# A nanobody against a DUF6898 domain-containing protein

The target was a DUF6898 domain-containing protein from Alphaproteobacteria.

Target sequence: MADKSQVKSEVYFEITVIGGSAKVAAVDAATLIEVAVIGPARASVADLKRLALGKLKARIARERRTLEKP

Starting nanobody, numbered sequentially along the chain: QVQLVESGGGVVQPGRSLRLSCAASGSTSGIYIMGWYRQAPGKQRELVASINVRSGSTNYADSVKGRFTISRDNSKNTMYLQMNSLKPEDTAVYYCYALVLPVAVESGLDYDDYWGQGTQVTVSS

The two are predicted to dock like this:
Amino acid sequence: MADKSQVKSEVYFEITVIGGSAKVAAVDAATLIEVAVIGPARASVADLKRLALGKLKARIARERRTLEKP
Amino acid sequence: QVQLVESGGGVVQPGRSLRLSCAASGSTSGIYIMGWYRQAPGKQRELVASINVRSGSTNYADSVKGRFTISRDNSKNTMYLQMNSLKPEDTAVYYCYALVLPVAVESGLDYDDYWGQGTQVTVSS
């Protein structure tokens, strides 16, 4: 009988500004899956983080679907 | 629901080798990471080795690097730990571990993980 539990993962953000652009990377701690979004350097950091998190969640769901295909 | 069954543990002399196996069954298609943890008496459970199911990328605890090798069968449902040059400090219960990606992510990033019942490895002179 296998023991089931649950892992609450943390998401880390890294923001890099180069010239007129900002890159916001989001990394899922449990899986190390990483995505990034790029936007204008003057864009809201909170908005870019929100977009990066959405992209990360979509990527994780896509990875699950890929694992299920033969 | 994932079931994990370990085998291959035992009592061996220092310097000898053992190979642990972990067979995964049930709803295994979502498994993304598999690994081995160990727990010695009076100590916290620690990661020994892990393998990413998609990429094959591996990680090892510093204390086992160069001596232990994690691998997975191409059939994807059996994981192995080859343990060479065993030392008394490797004595522990070894647990198989699997991390499963969620089908749905809308409410957050909470992952199901699964643990085997453990297999004892004893390295004693």

All structures and outcomes here were computed, and none was measured in an experiment.

## CDR3 across the target's strands and helix

The first design made L99->S + Y111->R in the starting nanobody, which served as the template until something outranked it. Binder L99 had rested on target A30, while binder Y111 paired its backbone with target V7, hydrogen-bonded to D28 and lay against S9, A30, T31 and I60. Predicted affinity fell sharply, and the complex could not be modelled reliably. Both replacements made a partly nonpolar contact more polar, but their effects could not be separated.

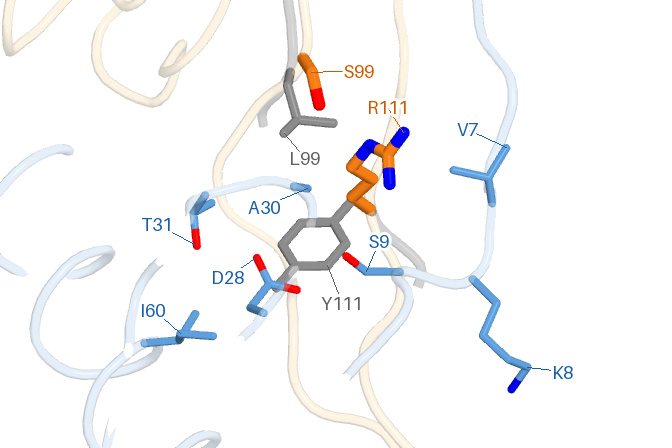
Y111->R + L99->S near target V7, D28, A30 and I60, with old side chains gray, new ones orange and target residues blue. These views use one predicted model apiece and draw its polar contacts as dashes; the discussion ignores those that don't recur across predictions.

L101->A shortened a binder leucine that lay along target helix residues E63, R64 and L67, its backbone hydrogen-bonded to R64. The result was a large fall in predicted affinity, with no trustworthy binding mode. A methyl group probably could not reach L67 or cover the aliphatic stems of the charged residues.

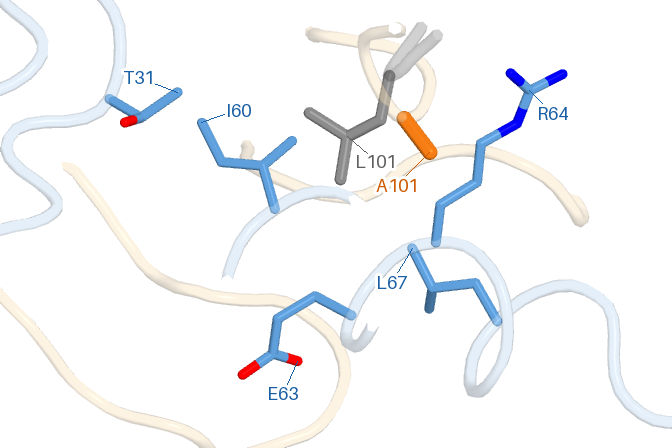
L101->A beside target E63, R64 and L67.

Next came L109->N + Y114->D. Binder L109 had touched target D28 and I60 and paired its backbone with S9; binder Y114 had leaned on target K4. Predicted affinity fell. N109 kept the pairing and added a hydrogen bond to the S9 backbone, but left D28 and I60, while D114 formed a salt bridge with K4. Elsewhere, binder V105 reached target A58, W115 lost its backbone bond to target D3, and Q117 lost its packing against target M1. The new polar bonds apparently did not repay the lost contacts.

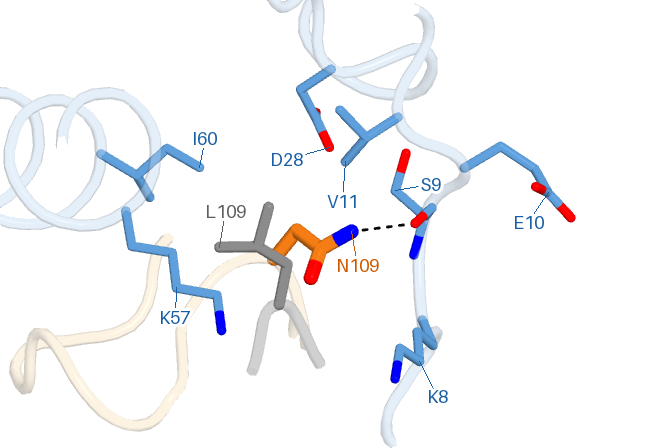
L109->N near target S9, D28 and I60.

L99->R put a long, charged side chain where the binder's leucine had met target A30. Predicted affinity dropped steeply, leaving the nanobody's placement uncertain. A target alanine offers nothing to balance a charge, which may explain the loss.

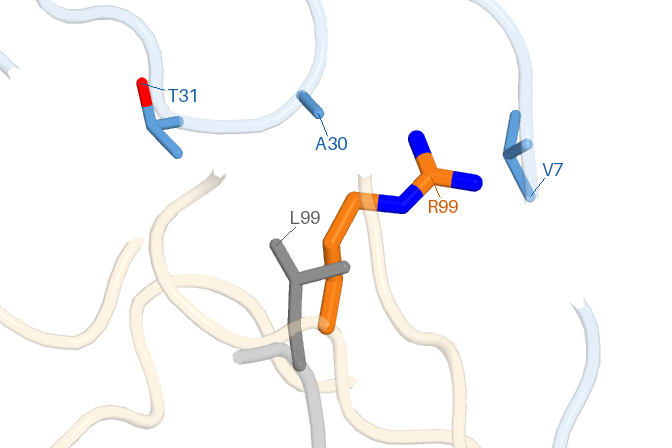
L99->R near target V7, A30 and T31.

D113->N exchanged an acid for its amide. The binder's aspartate had paired its backbone with target S5, made a further hydrogen bond to that serine and touched V7. Predicted affinity fell a long way, and no dependable complex emerged. A carboxylate is the stronger hydrogen-bond acceptor, although the contacts alone hardly explained so large an effect.

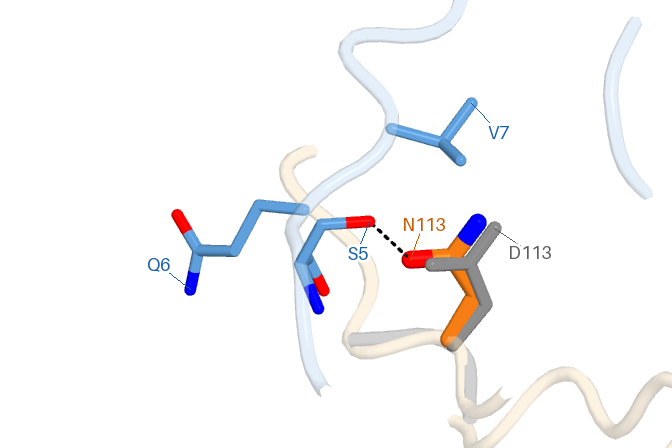
D113->N alongside target S5, Q6 and V7.

In V105->R + Y111->F, the binder's valine had sat against target K57, and its tyrosine had hydrogen-bonded to target D28. This design suffered a heavy fall in predicted affinity and could not be positioned with confidence. Either placing a positive charge beside K57 or removing the tyrosine hydroxyl could have been responsible.

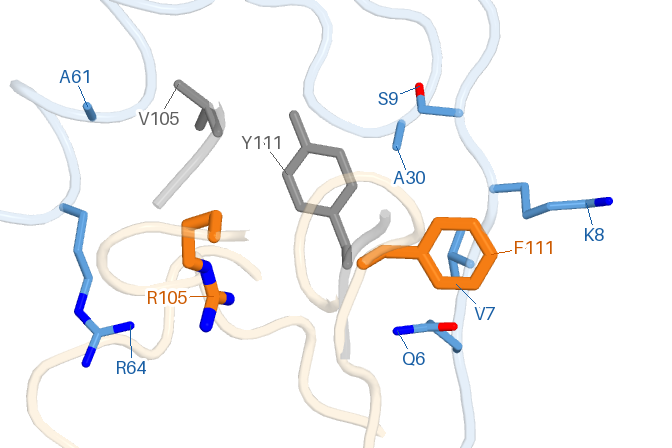
Y111->F + V105->R overlaid on the template's pose, with target V7, S9, A30, A61 and R64.

L101->Q + V103->I changed the binder leucine on target E63, R64 and L67, along with a valine that only grazed target A61, R64 and E68. Predicted affinity was far lower, and the binding mode was unresolved. Glutamine probably made a poor nonpolar cover for the helix, though I103 may have contributed.

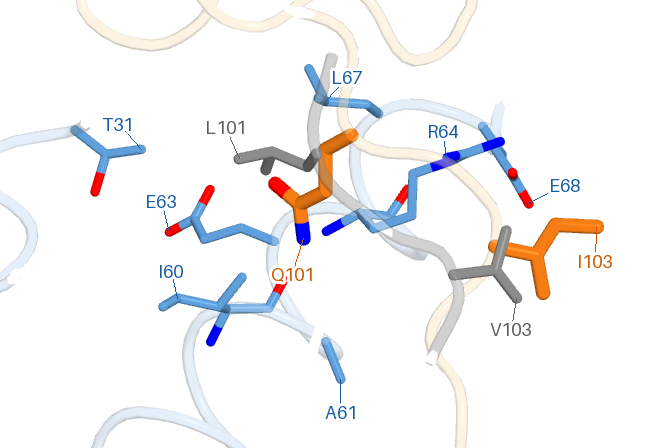
L101->Q + V103->I overlaid on the template's pose, by target A61, E63, R64, L67 and E68.

L101->V kept the binder's contact with that same helical patch aliphatic. Predicted affinity fell sharply, without a credible docked structure. Hydrophobicity alone seemed insufficient, since valine is shorter than leucine and branches closer to the backbone.

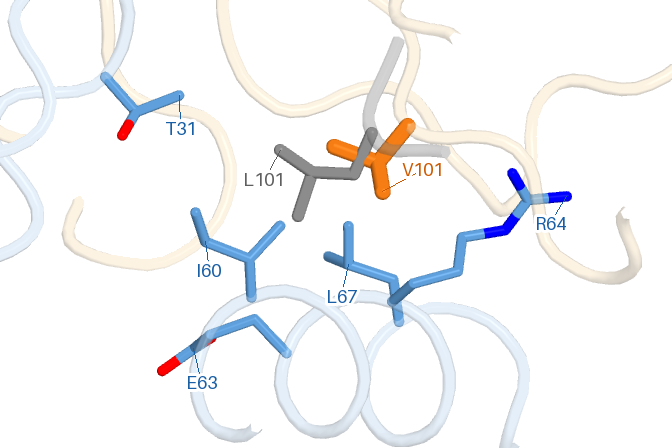
L101->V overlaid on the template's pose, facing target E63, R64 and L67.

L101->Y + D112->P put a ring at the binder's helix contact and replaced an aspartate that formed a salt bridge with target K4. A large fall in predicted affinity followed, with no reliable arrangement of the chains. Tyrosine may have been too bulky, while proline removed the charge and could have distorted the segment paired with the target strand.

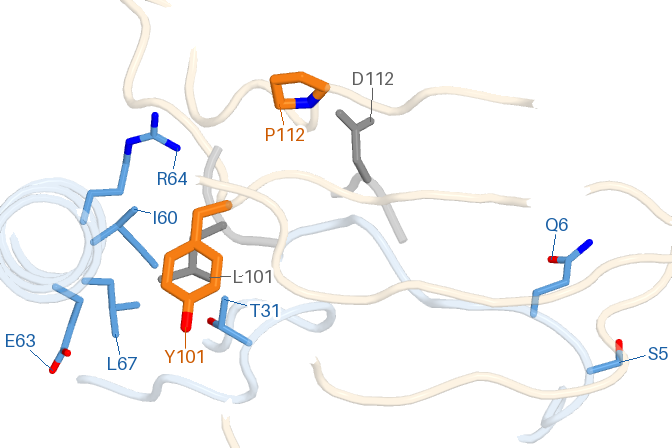
L101->Y + D112->P with target S5, Q6, E63, R64 and L67.

## CDR1 and the CDR3 contacts

G30->Q + D110->L altered a CDR1 glycine that brushed target R64 and L67 and a CDR3 aspartate that touched target Q6. Predicted affinity fell steeply, and the model settled on no convincing complex. CDR1 may have needed glycine's flexibility, or leucine may have suited the polar surroundings poorly.

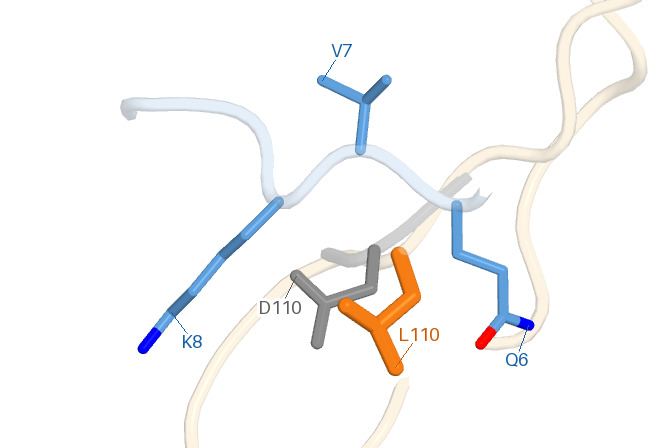
D110->L beside target Q6, V7 and K8.

Y32->N removed a CDR1 ring that lay against target T31, I33 and L67. Predicted affinity came out much lower, and the docking was uncertain. A small amide presumably could not cover this mostly nonpolar patch.

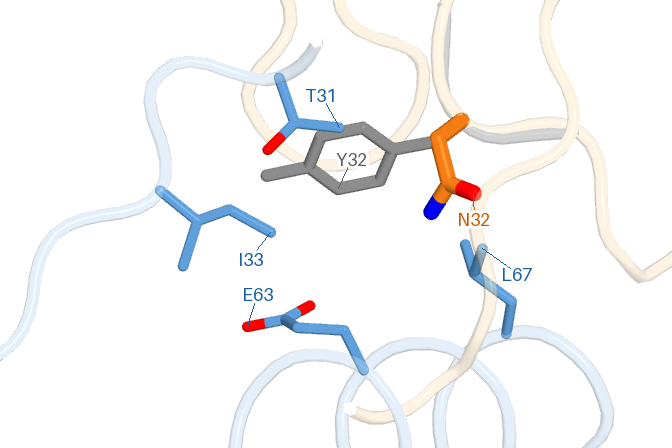
Y32->N overlaid on the template's pose, near target T31, I33 and L67.

L99->W + L109->F enlarged two binder leucines, the first on target A30 and the second on target D28 and I60. The fall in predicted affinity was large, with no secure placement on the target. Crowding by either ring was a plausible cause.

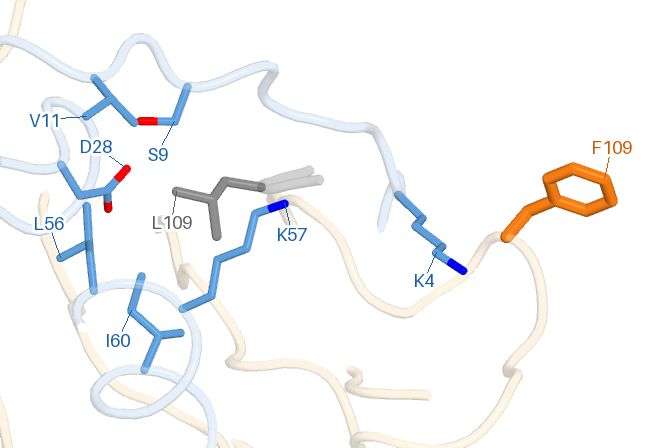
L109->F overlaid on the template's pose, among target V11, D28, L56 and I60.

L101->S put a small hydroxyl-bearing side chain at the binder's contact with target E63, R64 and L67. Predicted affinity plunged, and no bound structure could be trusted. Together with alanine and valine, serine suggested that this position needed leucine's nonpolar reach.

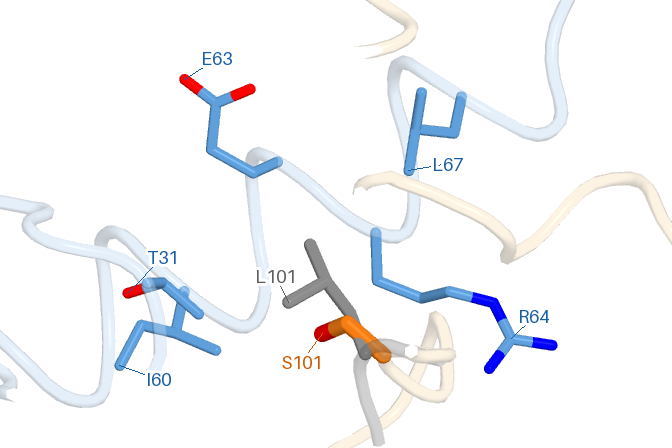
L101->S overlaid on the template's pose, opposite target E63, R64 and L67.

Y111->S took away the binder ring spanning target S9, D28, A30, T31 and I60. Predicted affinity fell greatly, and the complex was left ill-defined. This replacement isolated the tyrosine's importance: serine's hydroxyl was probably too close to the backbone to reach D28, and no ring remained to fill the site.

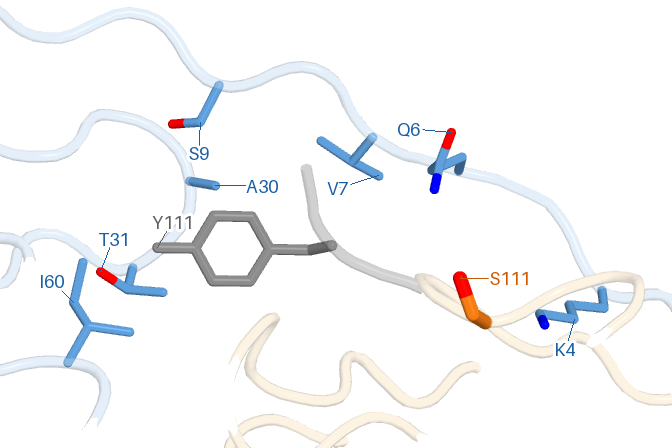
Y111->S overlaid on the template's pose, with target V7, S9, A30, T31 and I60.

Y32->D + P102->A replaced the binder tyrosine on target T31, I33 and L67 and the binder proline on target I60. Again predicted affinity fell sharply, with no believable binding geometry. Losing the ring may have sufficed, as it had with asparagine, but alanine could also have loosened CDR3.

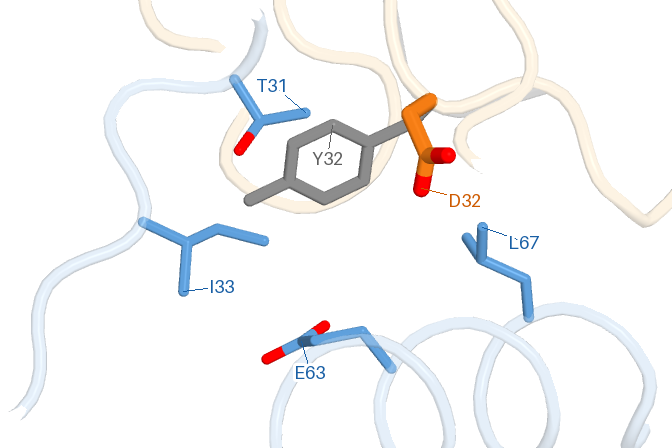
Y32->D overlaid on the template's pose, near target T31, I33, E63 and L67.

## The CDR3 segment facing target K57

E106->D shortened a binder glutamate that made only glancing contact with target K57. Predicted affinity rose, and this design became the template. D106 itself had no lasting contact with the target, but binder V105 reached target I60, the backbone of binder S107 hydrogen-bonded to K57, and binder L109 met target V11. Binder S29 and Q117 lost their packing against target E68 and M1, respectively. The benefit seemed indirect, perhaps because the shorter acid let the loop settle closer to the helix.

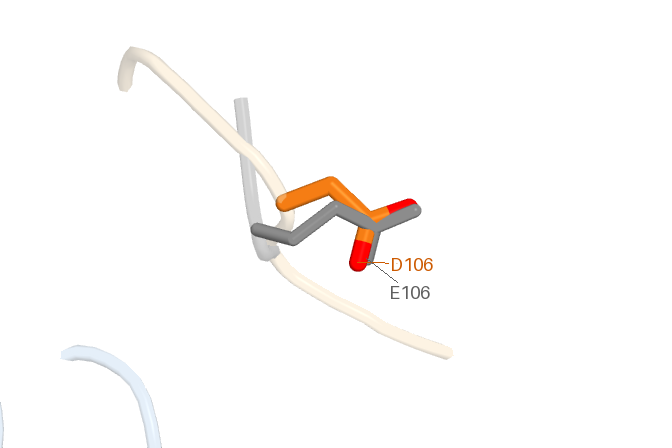
E106->D, with no target residue near enough to be drawn.

T28->I + L109->I was built on that template. Binder T28 had no persistent target contact, while binder L109 touched target V11, D28 and I60 and paired its backbone with S9. Predicted affinity rose, and both replacements were kept. I109 retained the S9 pairing and the I60 contact but traded V11 and D28 for L56 and K57, and binder D110 gained a contact with target K8. Isoleucine's branching may have fitted the helix better. Binder I28 still made no steady contact, yet an indirect contribution could not be excluded.

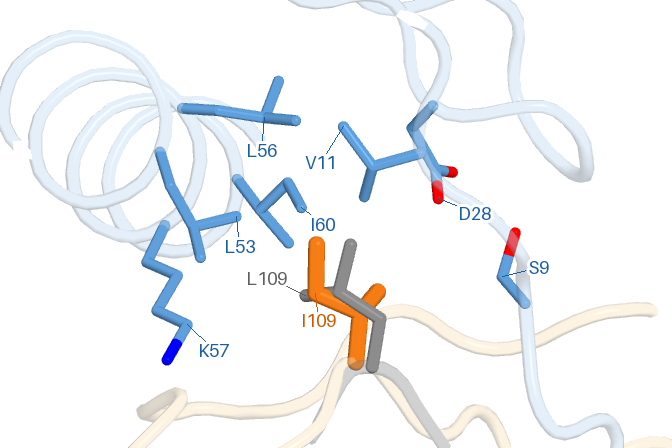
L109->I among target S9, V11, D28, L56, K57 and I60.

## The interface as a whole

The best design carried T28->I + E106->D + L109->I. Its predicted affinity was far above that of the starting nanobody, although the modelled interface was only moderately confident.

Final sequence: QVQLVESGGGVVQPGRSLRLSCAASGSISGIYIMGWYRQAPGKQRELVASINVRSGSTNYADSVKGRFTISRDNSKNTMYLQMNSLKPEDTAVYYCYALVLPVAVDSGIDYDDYWGQGTQVTVSS

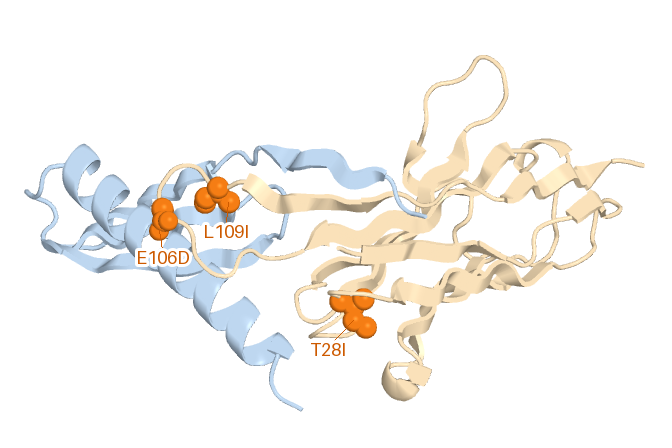
The final complex, with the target pale blue, the binder pale orange and the side chains that differed from the start as orange spheres.

The predictions favored a binder that ran along the target's N-terminal segment while covering its helix. Binder I109, Y111, D113 and W115 paired their backbones with target S9, V7, S5 and D3. Within that stretch, the preferred side chains were a branched aliphatic at 109, tyrosine at 111 against target D28, A30 and I60, and aspartate at 113. Binder D112 and R54 supplied salt bridges to target K4 and E63, though neither was tested alone.

On the helix side, the models favored leucine at binder 101 against target R64 and L67, and tyrosine at 32 over target T31, I33 and L67, with binder P102 and V105 covering target I60. They also preferred aspartate to glutamate at binder 106, despite its lack of direct contact. They argued against shrinking binder 32, 101 or 111, placing arginine at 99, neutralizing D113, or giving up nonpolar packing for extra polar bonds.